The starting design is a 71-residue minibinder that rests two helices and the long loop between them against its target, an HTH marR-type domain-containing protein from Alphaproteobacteria. All structures and binding effects described here are inferred by computation, not observed in experiments.

Target: MNMRELENIYPSILKTIRSDKKDLTERQKGVLLTVYLMEDLQTVKSLSKHLGVSKAAISRAIDTLESYGFIRRLPDKRDKRSIIVNKTVQGKVYIDNWNESLVNPTNN

Starting design: HKSSAEIALEIAERFEKGEVSRSELIAAIERMFDELGGGVDDIPIPYEEESDEELVKALRELAYRAIRRAQ

The two are predicted to dock like this:
């Protein structure tokens, strides 16, 4: 990312701060984007491996994202020890708005 | 002529009054995702897992986003 791209992102960051949108940590952003952008279903285990952080850290990020309504834990019927992390309509609203703010930083 | 956002807000209100179906609510949500064009295309949402309240909230949020974008 060059400096011109940072200048484009900066107004989007300010708009997020000034709004009542949820302010996510980088770890929470990573979990959220992995769930929504990768084709494969994600589990706590797969997210831990993909992001390179402990399952406990993943679980804490999931707790926050789930409290915001951006993801949903579901039991994995194939593996009783596994928890699927699934998409929600509210999470898609958030992701679409986030993507738009990067493409059109002067909007919203 | 009503904007798509105004139509979406009307659908949300009519749904709460029992005047439109859950399928019509979901269709309105999908039209708003298509119109706003910010999207990561073809992300399927498991709508069967959503409550009616979550769907209404989403439709209103999309409509308000479209209104702000037009300003």
């Amino acid at each position: 990312m060059n400096m011109r791209e940072l200048e484009n992102i900066y107004p989007s960051i300010l708009k997020t701060i000034r709004s009542d949108k949820k302010d996510l940590t980088e770890r929470q952003k990573g979990v959220l984007l992995t769930v929504y952008l990768m084709e494969d279903l994600q589990t706590v285990k797969s997210l831990s491996k993909h992001l390179g952080v402990s399952k406990a850290a993943i679980s804490r990020a999931i707790d926050t994202l789930e409290s915001y309504g951006f993801i949903r834990r579901l039991p994995d019927k194939r593996d009783k020890r596994s928890i699927i992390v699934n998409k929600t309509v509210q999470g898609k609203v958030y992701i679409d708005n986030w993507n738009e703010s990067l493409v059109n930083p002067t909007n919203n | 002529h009503k904007s798509s956002a105004e139509i979406a807000l009307e659908i949300a209100e009519r749904f709460e009054k029992g005047e439109v179906s859950r399928s019509e609510l979901i269709a309105a949500i999908e039209r708003m995702f298509d119109e706003l064009g910010g999207g990561v295309d073809d992300i399927p949402i498991p709508y069967e897992e959503e409550s009616d309240e979550e769907l209404v909230k989403a439709l209103r949020e999309l409509a308000y986003r479209a209104i702000r974008r037009a300003q």

Binder F33 in helix 2, I45 in the loop, and A58 and L62 in helix 3 cover a target patch formed by V89, K92 and V93. Salt bridges flank it: binder E50 and E54 pair with target R72, and binder R65 and R69 with target E100. Each step makes substitutions in the best design so far.

## Step 1: E50→K and R65→V

Loop residue E50 pairs with target R72, touches T88 and V89, and hydrogen-bonds to the V89 backbone. Binder R65 lies across target D96 and N97 to reach E100. Replacing both is predicted to impair binding severely. No reliable pose emerges, plausibly because both flanks lose a salt bridge.

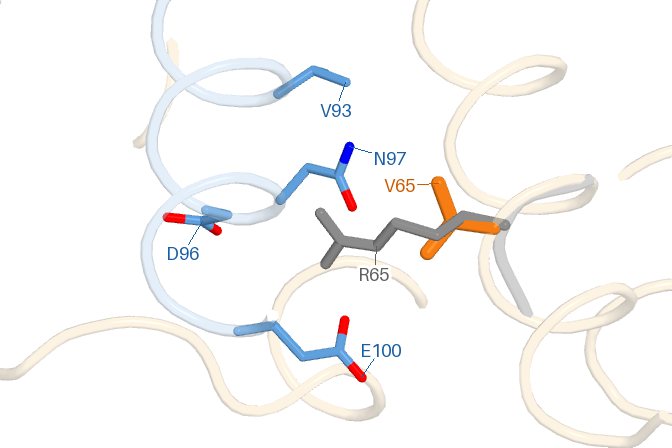
R65→V overlaid on the earlier pose near target V93, D96, N97 and E100, with the old side chain gray, the new one orange and target residues blue. The close-ups each come from a single predicted structure, whose polar contacts are dashed; some don't hold up in repeat predictions, and the text doesn't count them.

## Step 2: Y47→F

In the loop, Y47 leans against target V89. The variant outperforms the start in silico and is carried forward. F47 touches the same valine, so contacts do not explain the gain, though a ring without a hydroxyl may suit this nonpolar neighbor better.

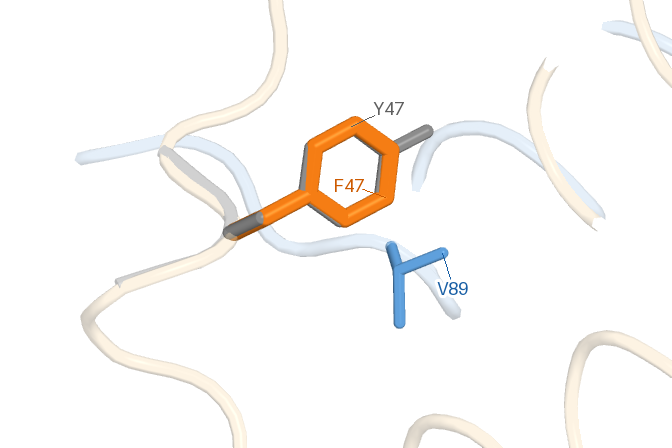
Y47→F beside target V89.

## Step 3: E49→F and E61→I

Loop residue E49 pairs with target R72 and touches L74, while E61 in helix 3 meets target V93. The pair underperforms badly in silico, leaving no dependable pose. Losing a charge partner for R72 may contribute, but neither substitution is tested alone.

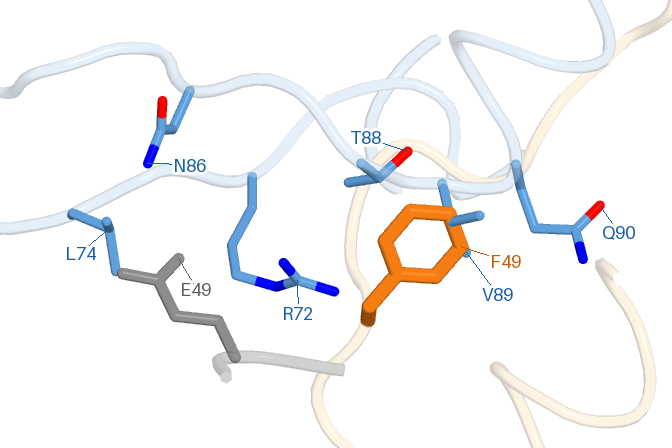
E49→F overlaid on the earlier pose near target R72, L74 and N86.

## Step 4: E50→D

This shortens the acid that reaches target R72 and the V89 backbone by one carbon. Predicted binding is greatly impaired, and the binder cannot be placed with confidence. Since the charge is unchanged, reach probably matters.

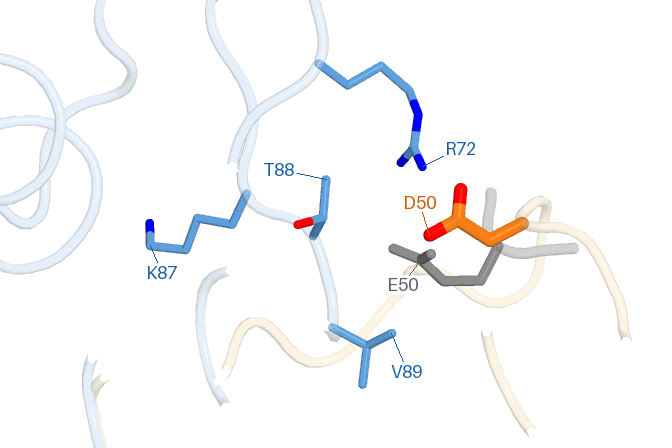
E50→D overlaid on the earlier pose near target R72, T88 and V89.

## Step 5: D41→A

Loop residue D41 has no lasting target contact. Alanine is predicted to improve binding and is kept. The backbones of binder A41 and I43 now hydrogen-bond to target K92, replacing a bond from binder G38. Binder V40 settles against target D96, and binder R65 switches its salt bridge from E100 to D96. Removing the acid may let the loop seat itself better.

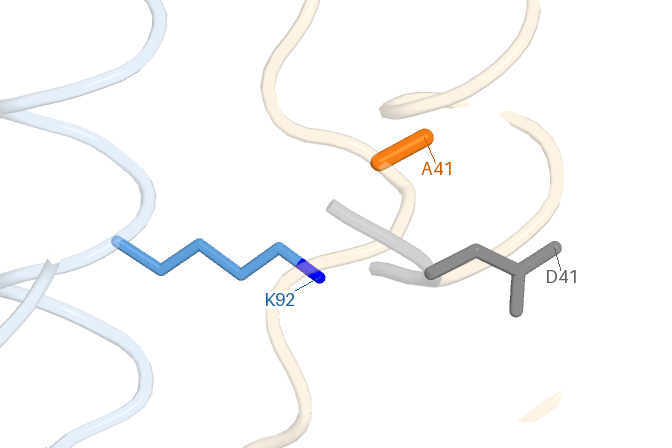
D41→A beside target K92, with the old binder overlaid on the new pose.

## Step 6: G39→E and L62→E

Loop residue G39 grazes target D96 and N99, and L62 in helix 3 rests on target V93. This variant underperforms in silico. Binder E39 finds no steady partner, and the bond from A41 to target K92 disappears. Binder E62 still touches V93 but sits near target D96, suggesting charge repulsion as one cost.

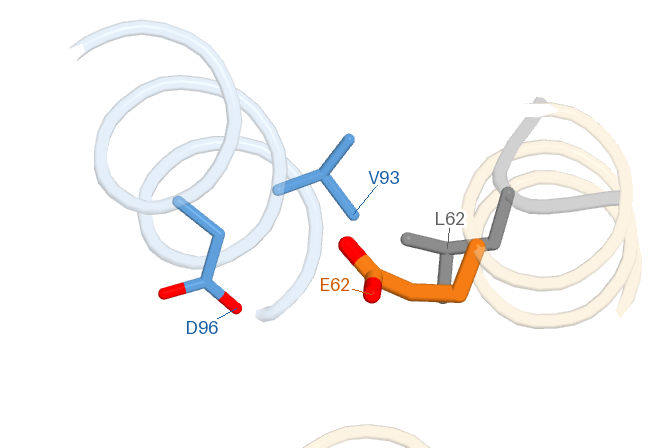
L62→E beside target V93 and D96.

## Step 7: E50→W and E61→H

Binder E50 links target R72 with the V89 backbone, and binder E61 touches target V93. Together the substitutions sharply impair modelled binding, with no convincing pose. Bulky, uncharged tryptophan probably cannot reproduce the glutamate's bonds, although histidine may share the blame.

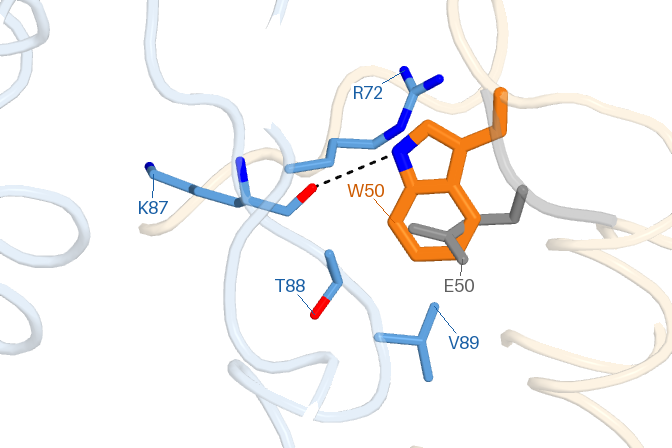
E50→W near target R72, K87, T88 and V89.

## Step 8: E50→I

A branched hydrocarbon replaces the acid lying against target R72, T88 and V89. In silico, it underperforms by a wide margin and leaves the pose uncertain. Nonpolar contact alone appears insufficient here.

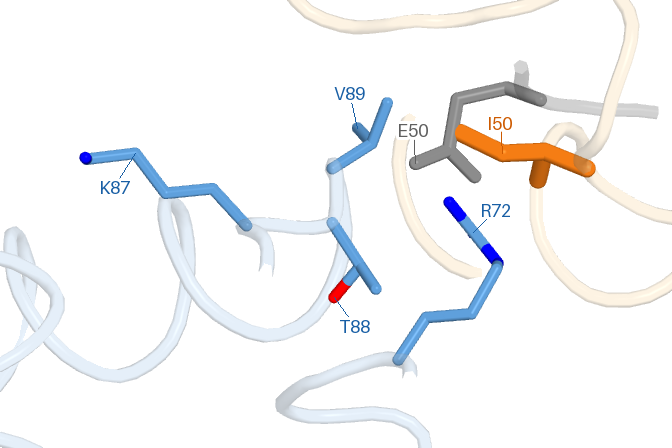
E50→I near target R72, K87, T88 and V89.

## Step 9: R69→W

Near the end of helix 3, R69 forms a salt bridge with target E100 and touches N107. The substitution is predicted to impair binding. W69 lies against E100 and hydrogen-bonds to it, which apparently does not repay the lost charge pairing.

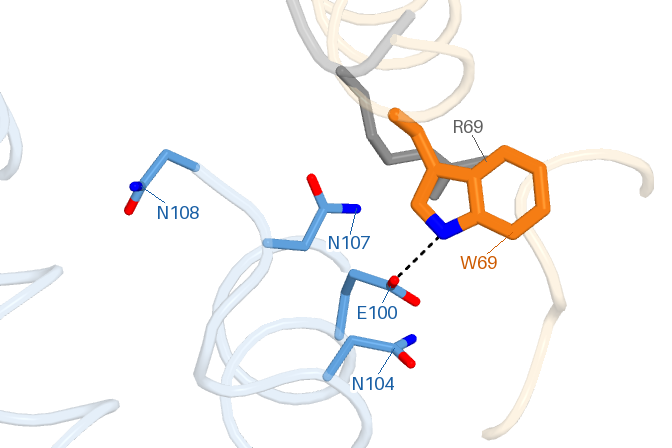
R69→W near target E100, N104, N107 and N108.

## Step 10: E50→V and K57→R

Binder E50 holds target R72 and V89, while K57 in helix 3 lies against target Q90. The variant strongly underperforms in silico and has no trustworthy pose. Valine's lack of a carboxylate is the likelier cause, given the other changes at position 50, but the arginine's effect is not isolated.

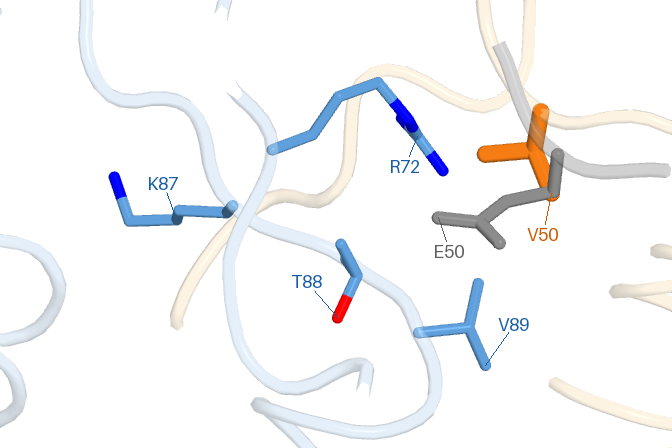
E50→V near target R72, K87, T88 and V89.

## Step 11: E50→K

The charge facing target R72 is reversed, this time with binder R65 intact. Binding is predicted to be heavily impaired, and no clear pose forms. Lysine would be expected to repel R72, and this substitution could by itself account for step 1.

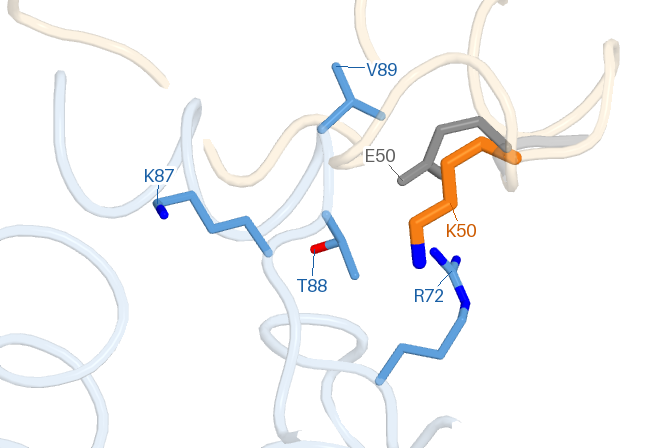
E50→K overlaid on the earlier pose near target R72, T88 and V89.

## Step 12: V40→A and E49→D

In the loop, V40 touches target K92, I95 and D96. Binder E49 pairs with target R72, contacts L74 and hydrogen-bonds to N86. The variant outperforms the best design so far in silico, and both substitutions are kept. Binder A40 gives up I95, but its backbone and that of G39 gain hydrogen bonds to target D96. D49 only brushes its former partners. A closer-fitting backbone may outweigh those losses, though the credit cannot be divided.

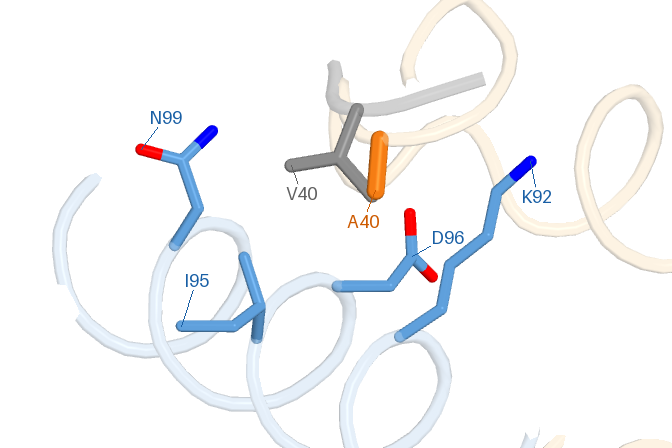
V40→A near target K92, I95, D96 and N99.

## Step 13: E50→D

Binder E50, still bonded to target R72 and V89, is now shortened next to D49. The design underperforms markedly in silico, without a credible pose. The revised loop seems to need glutamate's length as well.

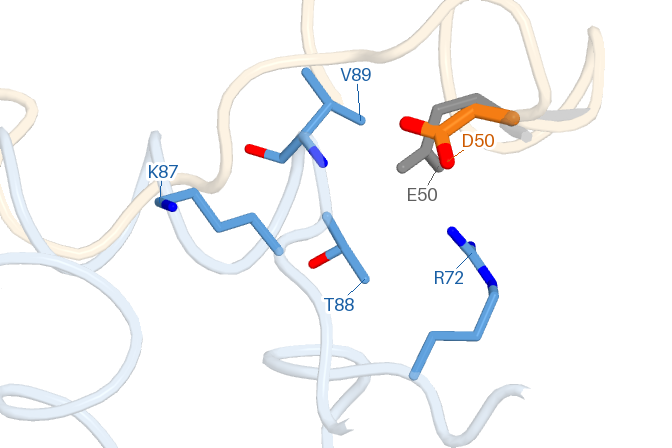
E50→D overlaid on the earlier pose near target R72, K87, T88 and V89.

## Step 14: P44→K

Loop residue P44 only skims target K87. Predicted binding is essentially unchanged, so proline stays. Lysine makes equally little contact, which probably explains the tolerance.

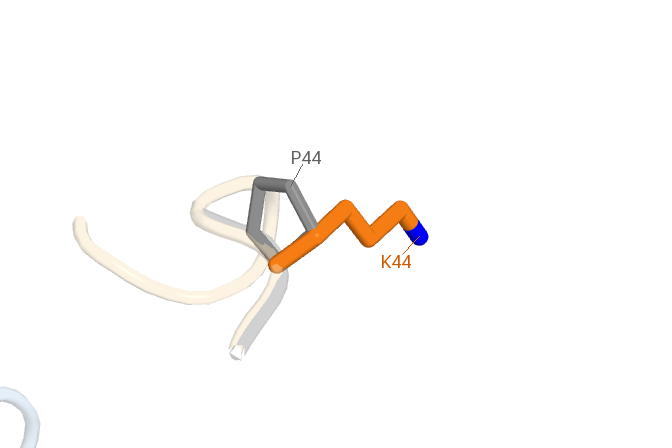
P44→K, with no target residue near enough to draw.

## Step 15: D42→L and E50→D

Loop residue D42 has no stable target partner, whereas E50 engages target R72, T88 and V89. The combination is predicted to impair binding. L42 finds no partner either. D50 keeps the salt bridge and backbone bond but loses T88, and binder G38 loses its hydrogen bonds to target D96 and N99. The penalty is milder than in step 13, so L42 may help the loop accommodate the shorter acid.

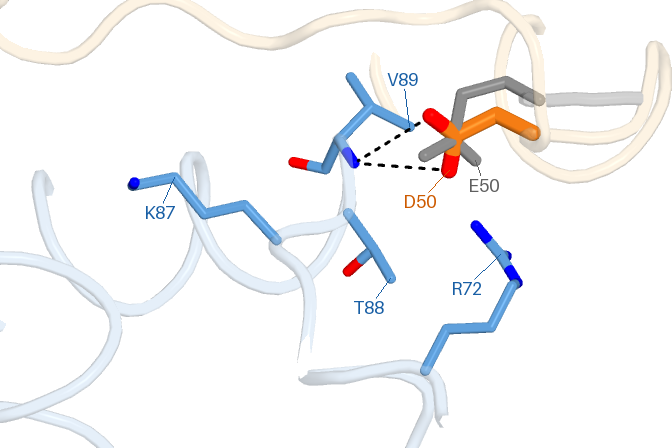
E50→D near target R72, K87, T88 and V89.

## Step 16: F47→Y

By now, binder F47 is only lightly in contact with target V89. Restoring its hydroxyl drastically impairs predicted binding and leaves no reliable pose. This agrees with step 2, although so faint a contact does not explain the size of the effect.

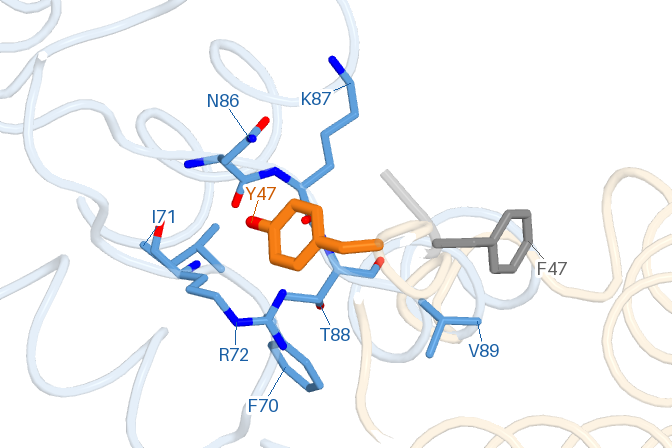
F47→Y overlaid on the earlier pose near target F70, R72, N86 and V89.

## Step 17: A41→L and R68→Y

The backbone of loop residue A41 bonds to target K92, and R68 in helix 3 just reaches target N108. This pair underperforms greatly in silico. L41 keeps its bond and adds contact with target I95 and N99, while Y68 remains peripheral. However, binder G38 and G39 lose their backbone bonds to target D96, and G38 its bond to target N99. Leucine may wedge the loop away, though tyrosine could also contribute.

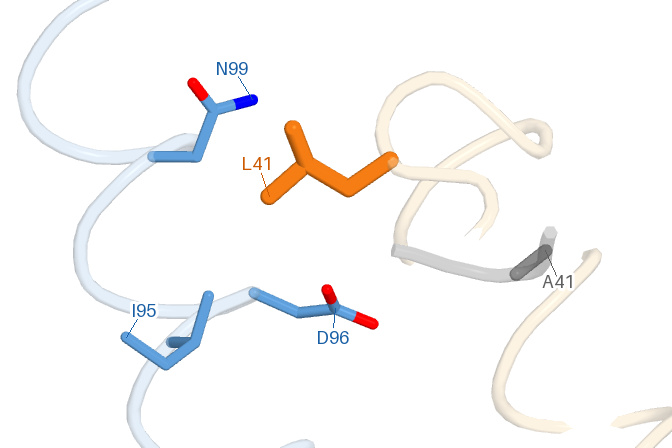
A41→L near target I95, D96 and N99, with the old binder overlaid on the new pose.

## The resulting design

The best design overall comes from step 12 and carries V40→A, D41→A, Y47→F and E49→D. It far outperforms the start in silico, with a confidently predicted interface.

Final design: HKSSAEIALEIAERFEKGEVSRSELIAAIERMFDELGGGAADIPIPFEDESDEELVKALRELAYRAIRRAQ

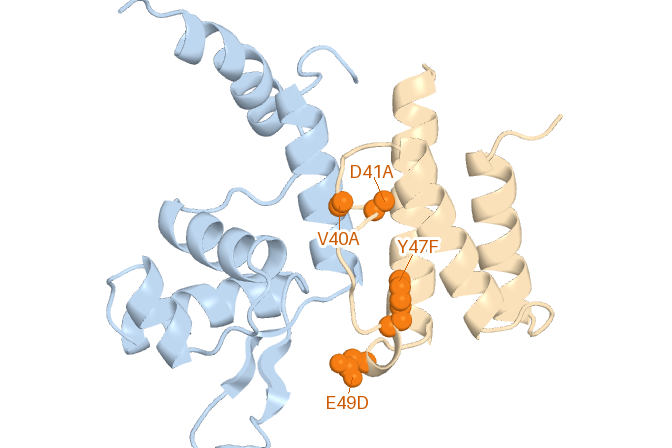
The final complex, with the target pale blue, the binder pale orange and side chains that differ from the start as orange spheres.

## What the target wants

The predictions favor glutamate at binder position 50 most clearly, pairing with target R72 and bonding to the V89 backbone. Every variant with a shorter, nonpolar or positive residue there underperforms. The favored design also covers target V89, K92 and V93 with nonpolar F33, I45, A58 and L62. Its E54 offers another acid to target R72, and its R65 and R69 answer target D96 and E100.

In the loop, the predictions favor small residues at 38 to 41, whose backbone bonds to target K92, D96 and N99, and phenylalanine over tyrosine at 47. Aspartate is acceptable at 49 alongside A40, and position 44 tolerates lysine. They argue against replacing E50 or trading the charge at 69 for tryptophan. Less certainly, since these changes come in pairs, they disfavor acids at 39 and 62, bulk at 41, and hydrophobic residues at 49 and 61.